The target is an S24 family peptidase from an unclassified Nonomuraea, possibly a single domain of the protein.

Target sequence: MRVRVEGDSMRPGLLPGDWLLVRRSVPIRPGDVVVARLPGDPSRLIVKRAAWQGEDGWWLESDNQRASGRRDSWDFGPVTDVVGRVVLRYWPPRCHSPRRHSSRGHSPRRRAR

Starting minibinder sequence: SPEAEFLRLQARAVGKFSEEDREAFLEAWNELSPEDQERLVRQAVNVAQYVRSQKMAEFLARKFFRKLGLELSEEAVKDMAEVFKGLKAYLEAQ

Here is the predicted structure of the unmutated complex.
């Protein structure tokens, strides 16, 4: 599954326009970056860090605490509908000088915040 | 109100902190704008309902301190965990 990052909630590790490879139906561990369906709006995907697994689901958090207004489990509670684990940020290329490369479509795009 | 109860329980817990932890907490808390204080209180109230264990309460306590930029002692974490547990009990009694 391929997902493009939109928004700033996972900075600095993941930037808007980054393409992610997501492995579905795999065990999730604390510290993993995951794609999940937003509680109350399952048509929307979110990219968050799985912080802790409780009885009611995964506690998901944004890496970028300075992106105030970016919702995570403090706002919507634990999440049960975790689609998969992010295993690779594969596009665009990076170097010592940060830059954004032009986007290339590899498959049907999915967006997540 | 649940927000007033959280603040009351927080004040009690902070009163139990070591001098070092209390000074650090009060400095970070009082540097927040009133709007940011209110947002953190709403978030704390919102998540108290999910407390099912001591481990969850301590997890929330550590993360709450982290939102303030703090990493306090294990004793402060346990005192703050009692705030989340107490707030859950308050909500269930309503």
């Amino acid at each position: 599954m391929r997902v493009r990052v939109e928004g700033d909630s996972m900075r600095p590790g993941l930037l808007p326009g980054d393409w992610l490879l997501v492995r579905r139906s795999v065990p999730i561990r604390p510290g993993d970056v995951v794609v999940a369906r937003l509680p109350g709006d399952p048509s929307r995907l979110i990219v968050k860090r799985a912080a802790w697994q409780g009885e009611d689901g995964w506690w998901l958090e944004s890496d970028n605490q300075r992106a105030s207004g970016r919702r995570d489990s403090w706002d919507f509670g634990p999440v049960t509908d975790v689609v998969g684990r992010v295993v690779l940020r594969y596009w665009p290329p990076r170097c010592h000088s940060p830059r954004r490369h032009s986007s290339r479509g590899h498959s049907p795009r999915r967006r997540a915040r | 109100s649940p927000e007033a109860e959280f603040l009351r329980l927080q004040a009690r817990a902070v009163g139990k902190f070591s001098e070092e932890d209390r000074e650090a907490f009060l400095e970070a808390w009082n540097e927040l704008s009133p709007e940011d204080q209110e947002r953190l209180v709403r978030q704390a109230v919102n998540v108290a309902q999910y407390v099912r264990s001591q481990k969850m309460a301590e997890f929330l306590a550590r993360k709450f301190f982290r939102k303030l930029g703090l990493e306090l002692s294990e004793e402060a974490v346990k005192d703050m965990a009692e705030v989340f547990k107490g707030l859950k009990a308050y909500l269930e009694a309503q």

All structures and binding effects described here are predicted by a model, and none is an experimental finding.

What does A44→G do in helix 3 of the starting binder?

Prediction: Computed binding is essentially unchanged, so the starting sequence remains the working design. A44 only grazes the target's W74, and glycine makes no lasting contact, while the binder's F64 comes to rest against that tryptophan. The alanine's methyl group appears to contribute little.

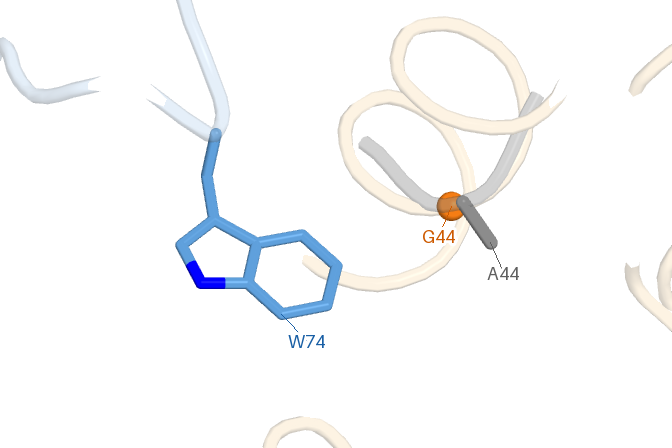
A44→G beside the target's W74, with the old side chain in gray, the new one in orange and target residues in blue. Dashes in these pictures mark polar contacts in a single prediction; a bond that most other predictions lack is treated as absent in the text.

How does the binder respond to V47→I, also in helix 3?

Prediction: Binding is predicted to be weaker, and valine stays. Both side chains lie against the target's W59 and W74. With isoleucine, however, the binder's L60 loses touch with W74, and its N46 loses a hydrogen bond to that residue's backbone. The space is probably snug enough that an added carbon disturbs the neighbors.

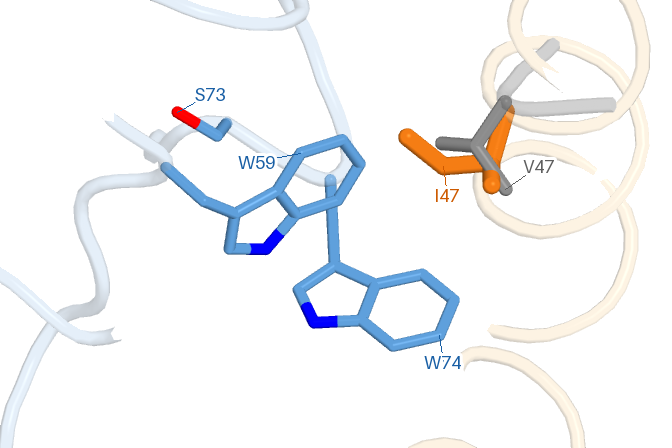
V47→I with the target's W59, S73 and W74.

What follows from N46→G + K67→V, in helices 3 and 4?

Prediction: Computed binding holds about level, and neither substitution is kept. Glycine gives up the hydrogen bonds from N46 to the backbone of the target's W74 and D75, while valine still touches W74 as lysine did. The binder's L40, Q43 and A44 form new interactions with W74, but its Y50, L60 and K63 each lose some contact with the target. These gains and losses may cancel.

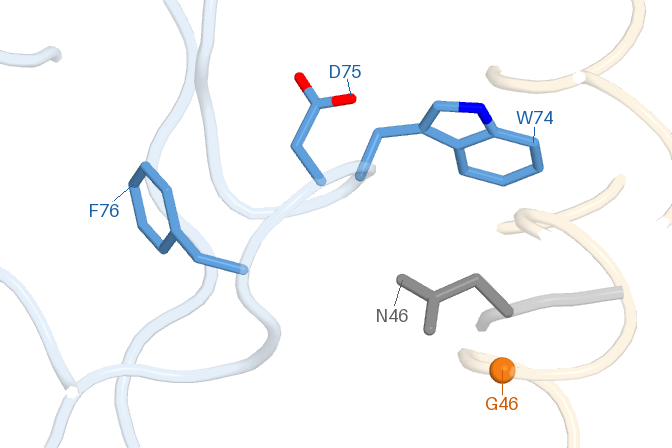
N46→G with the target's W74, D75 and F76.

What is the effect of M56→T in helix 4?

Prediction: Computed binding goes up, and this becomes the working design. Methionine lies against the target's W52 and W59. Threonine keeps the W52 contact and adds a hydrogen bond to the target's E55, as does the binder's nearby S53. The binder's Y50 now reaches W59, and its F64 reaches W74. A short side chain with a hydroxyl seems well suited to this border between aromatic rings and an acidic loop.

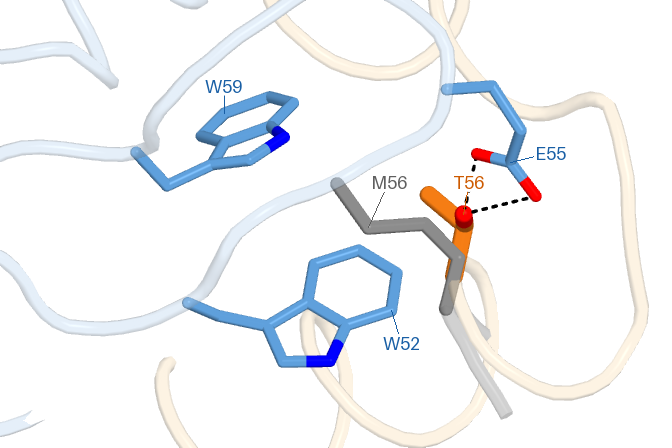
M56→T with the target's W52, E55 and W59.

Further along helix 4, what comes of L60→F?

Prediction: Predicted binding is weaker, so leucine is retained. Phenylalanine meets the same target residues, W59 and W74, but the binder shifts position. Its S53 and T56 lose their hydrogen bonds to the target's E55, and its F59 parts from W59. New contacts elsewhere, including a salt bridge from the binder's R52 to E55, apparently fail to compensate. The rigid ring may be too bulky to fit without moving the binder.

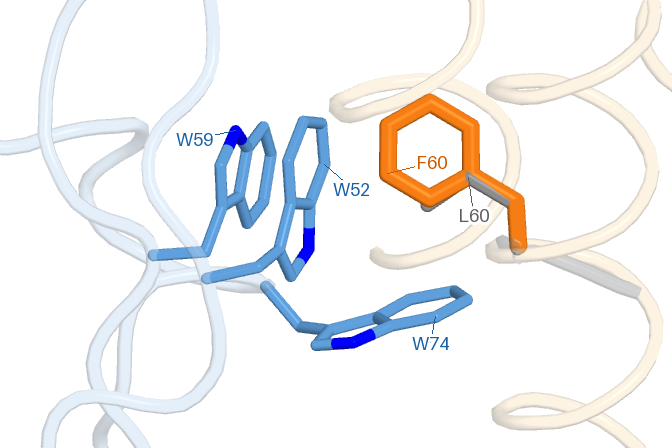
L60→F with the target's W52, W59 and W74, the old binder overlaid on the new pose.

How does Q43→S in helix 3 fare?

Prediction: Computed binding goes down, and the substitution is dropped. Glutamine rests against the target's W74 and hydrogen-bonds to D75, whereas serine keeps only the W74 contact. The binder's F64 and F84 also lose W74, and its F59 loses the target's A51. Serine is polar too, but is probably too short to bridge to the aspartate.

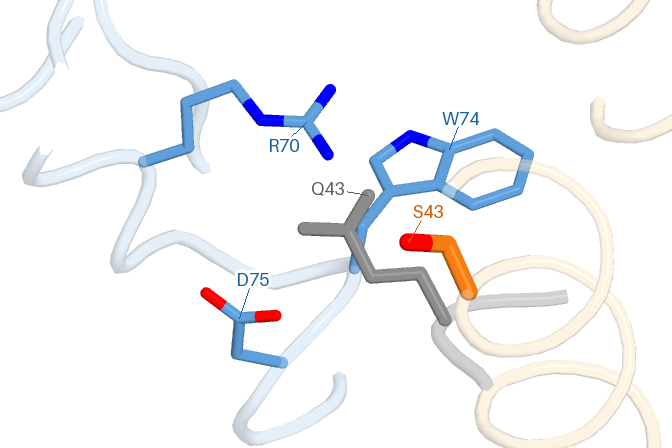
Q43→S with the target's R70, W74 and D75.

What happens with N46→E, one helical turn away?

Prediction: The result is weaker predicted binding, and the working design stands. Asparagine hydrogen-bonds to the backbone of the target's W74 and D75, but glutamate only brushes them. Losing those bonds may not be the whole explanation, since the earlier design containing G46 held level without them. A negative charge beside D75 is a likely extra cost.

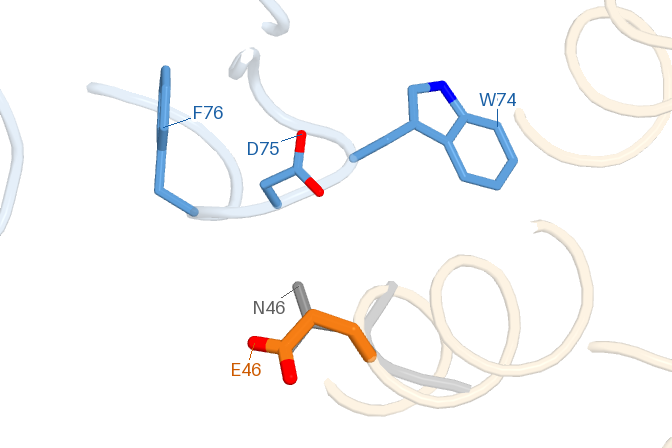
N46→E with the target's W74, D75 and F76.

And N46→Y at the same position?

Prediction: Predicted binding is stronger, and tyrosine joins T56 in the working design. In place of asparagine's hydrogen bonds to W74 and D75, the ring lies along the target's W74, D75, F76 and G77, and the tyrosine hydrogen-bonds to the backbone of F76 and G77. The binder's Y50 also gains contact with the target's D56, and its K67 forms a salt bridge with D72. The broad ring plausibly covers surface that asparagine leaves open.

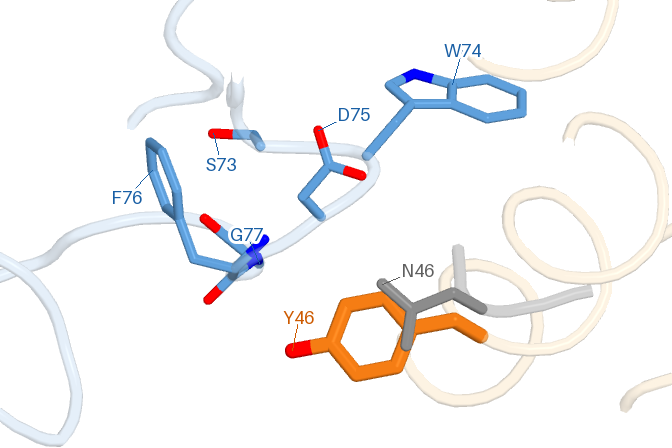
N46→Y with the target's S73, W74, D75, F76 and G77.

Next door, what does V47→W do?

Prediction: Computed binding goes down sharply, and V47 is kept. Valine nestles against the target's W59 and W74, but with tryptophan the binder cannot be placed reliably, so its contacts cannot be interpreted. Taken with the isoleucine result, this suggests there is little room for anything larger than valine.

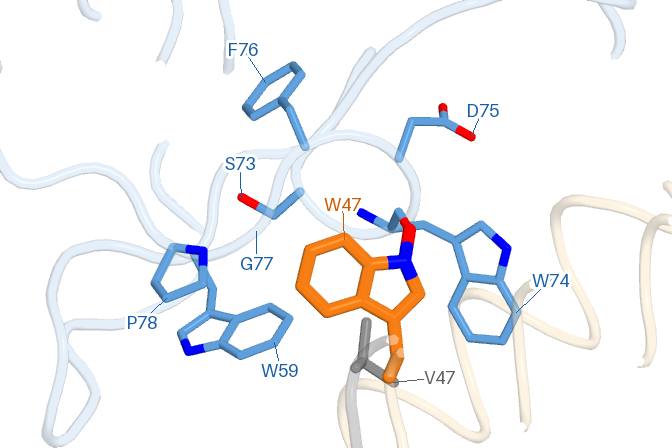
V47→W with the target's W59 and its stretch from S73 to P78.

What is the outcome of Y46→N + T56→D?

Prediction: Predicted binding is much weaker, and both substitutions are discarded. Asparagine recovers its hydrogen bonds to the backbone of the target's W74 and D75 but gives up tyrosine's broad coverage. The binder's new aspartate still touches the target's W52, yet neither it nor S53 bonds to E55, and the binder's Y50 loses the target's D56 and W59. Removing the ring and placing an acid beside E55 probably both hurt, though this design does not separate their effects.

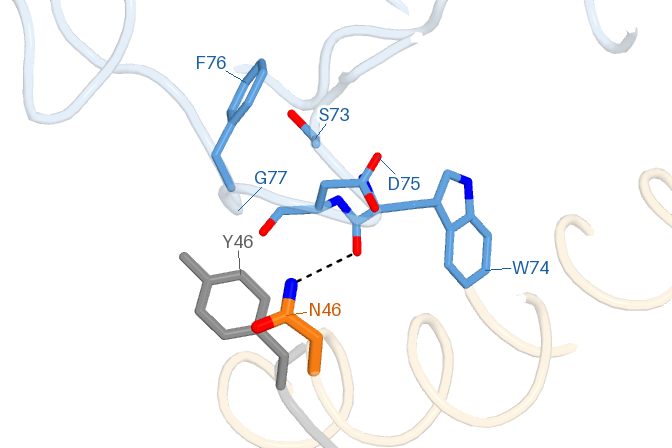
Y46→N with the target's S73, W74, D75, F76 and G77.

How does L60→D affect the complex?

Prediction: There is a large fall in computed binding, so leucine stays. L60 sits against the target's W59 and W74, while aspartate scarcely reaches W74 and the binder adopts a different pose. Burying a carboxylate against these rings would mean stripping away its water, which probably explains why this arrangement is abandoned.

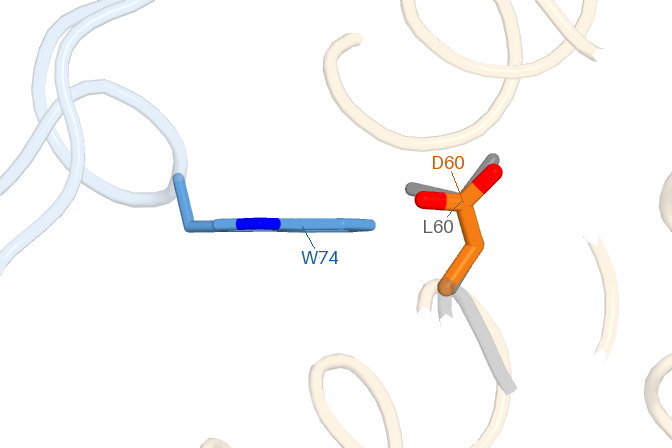
L60→D with the target's W74, the old binder overlaid on the new pose.

What about Y46→F + L60→M?

Prediction: Predicted binding is about the same, and the working design keeps Y46 and L60. Phenylalanine covers the target's W74 through G77 without tyrosine's hydrogen bonds, and methionine takes over leucine's contacts with W59 and W74. The binder's R66 gains a salt bridge to the target's E61 and its R52 settles against D56, while its T56 loses W52. The ring at binder position 46 may matter more than the hydroxyl, although the other changes could mask a loss.

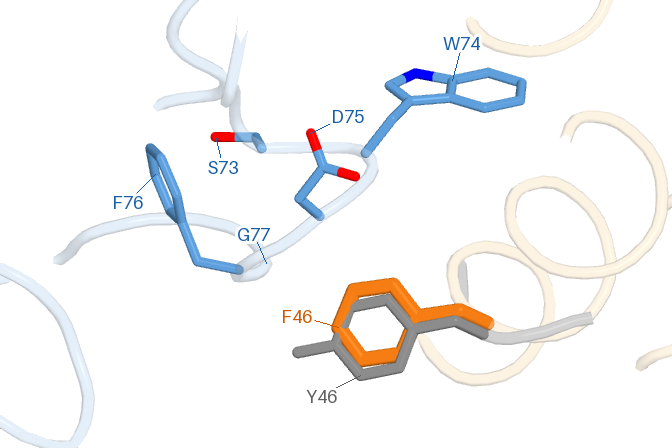
Y46→F with the target's S73, W74, D75, F76 and G77.

What do Q37→R + F59→N bring, in helices 3 and 4?

Prediction: Computed binding goes up, and both substitutions enter the working design. Neither glutamine nor arginine at binder position 37 makes lasting contact with the target. The binder's F59 touches the target's W52 and W59, whereas asparagine keeps only W52, and the binder's R66 forms a salt bridge with E61. That bridge also appeared in the previous design without a gain, so the contacts do not fully explain the result, and neither substitution can be credited alone.

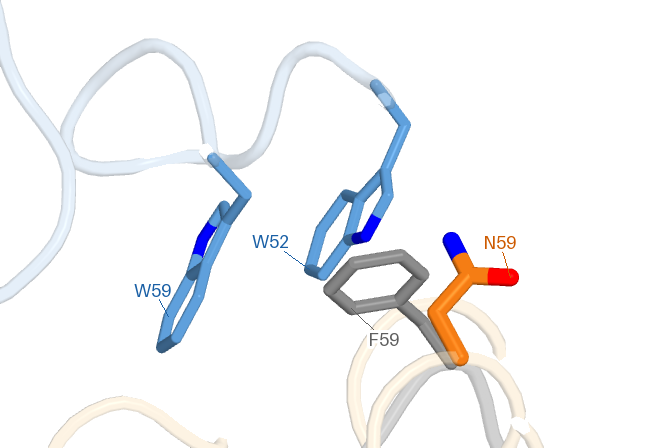
F59→N with the target's W52 and W59.

How does the binder do with Y46→I + R52→M, in helix 3 and the loop after it?

Prediction: Binding is predicted to be weaker, and neither is adopted. Isoleucine touches only the target's D75, losing the rest of tyrosine's footprint and its hydrogen bonds. Methionine stays against the target's E55 but cannot form arginine's salt bridge with D56. The binder's Y50, F64 and R66 also lose contacts, although its L60 and K67 gain some. The missing ring, the missing charge or both could be responsible.

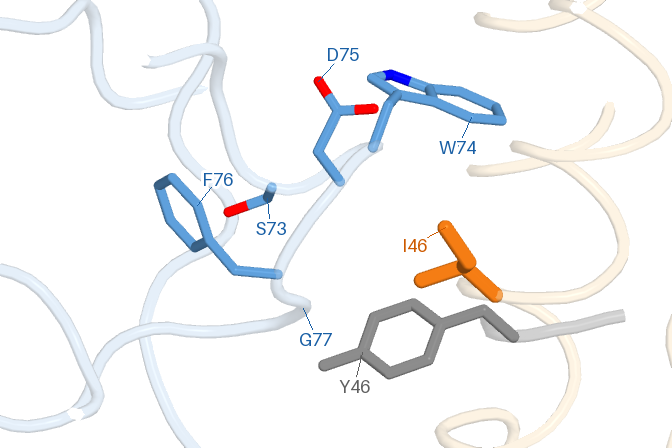
Y46→I with the target's S73, W74, D75, F76 and G77.

What does P2→A do at the start of helix 1?

Prediction: Computed binding hardly moves, and proline remains. Neither residue makes lasting contact with the target, which fits a position away from the interface.

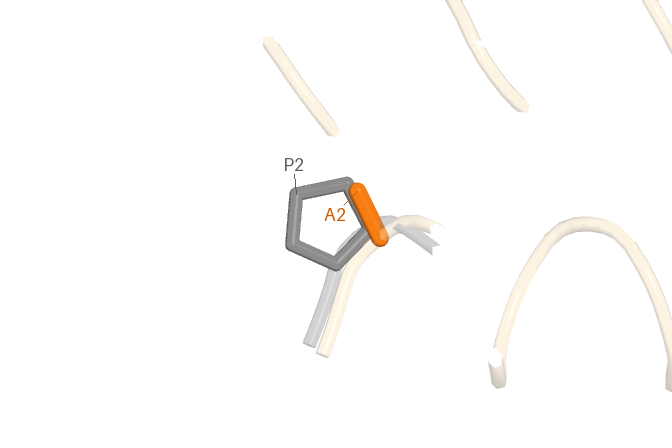
P2→A, with no target residue near enough to be drawn.

What results from S53→P in the loop between helices 3 and 4?

Prediction: Predicted binding is far weaker, so serine is retained. S53 hydrogen-bonds to the target's E55, while proline merely leans against it. The binder's R52 and T56 lose their interactions with E55 too, and its R66 loses the salt bridge to E61. Proline has neither a hydroxyl nor a backbone NH to donate, and its constrained backbone may also reshape the loop.

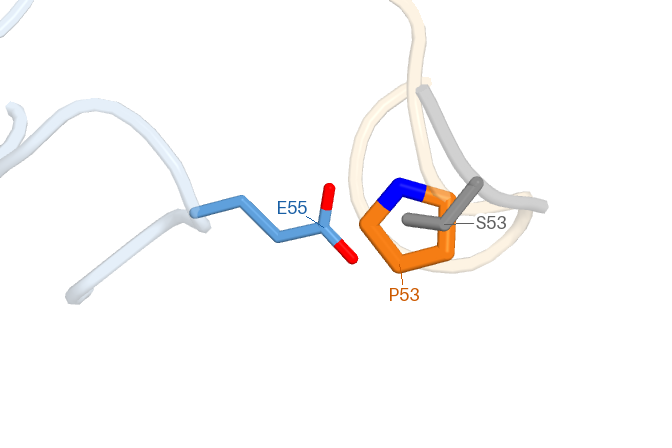
S53→P with the target's E55.

Back in helix 4, what is the effect of N59→H?

Prediction: No clear change appears in computed binding, and asparagine stays. Both side chains touch the target's W52, and the other contacts are unaltered. This position seems to accept either polar residue.

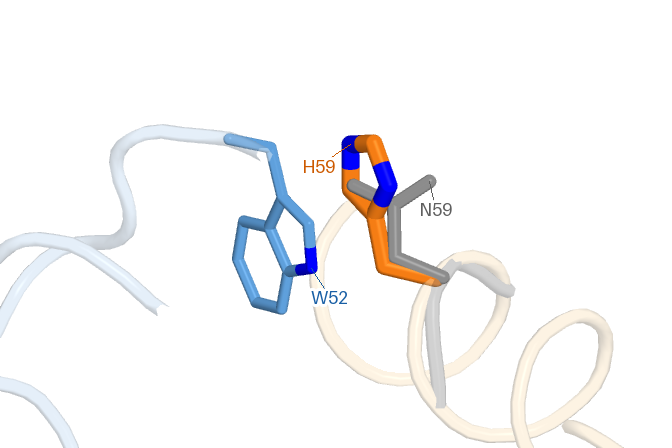
N59→H with the target's W52.

How does F64→L, in the same helix, turn out?

Prediction: Predicted binding stays at about the same level, and the working design keeps F64. Phenylalanine rests against the target's W74, which leucine only skims. With so many other binder residues around that tryptophan, this contact appears dispensable.

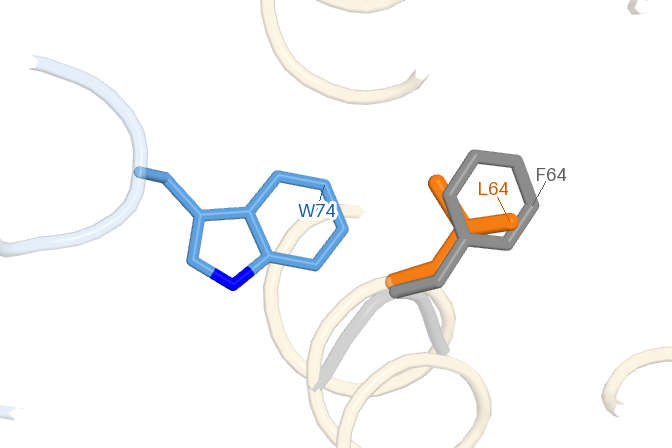
F64→L with the target's W74.

Which design is best overall?

It is the one carrying Q37→R + N46→Y + M56→T + F59→N. Its predicted binding is far stronger than that of the starting binder, and its interface is modelled with confidence.

Final sequence: SPEAEFLRLQARAVGKFSEEDREAFLEAWNELSPEDRERLVRQAVYVAQYVRSQKTAENLARKFFRKLGLELSEEAVKDMAEVFKGLKAYLEAQ

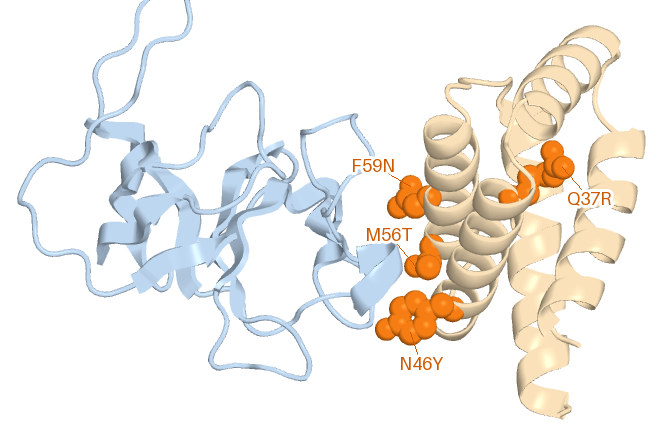
The final complex, with the target in pale blue, the binder in pale orange and side chains that differ from the start as orange spheres.

What does this target want from a binder?

The predictions favor a close hydrophobic fit against the target's W59 and W74. Binder position 47 does best with a compact valine, and position 60 with leucine or possibly methionine. They also favor an aromatic ring at binder position 46 along the target's W74 to G77, with Y50 beside it and a glutamine at 43 long enough to reach D75.

At the target's acidic E55 and D56, the favored designs offer hydrogen-bond donors and positive charge through the binder's S53, T56 and R52. The binder's K63 and R66 pair with the target's E61, though their contributions were not tested directly. Binder positions 2, 44, 59 and 64 tolerate the changes tried.

The predictions argue against larger side chains at binder position 47, phenylalanine or aspartate at 60, serine at 43 and proline at 53. Acidic residues are also disfavored at 46 and probably at 56, where they would face the target's own negative charges.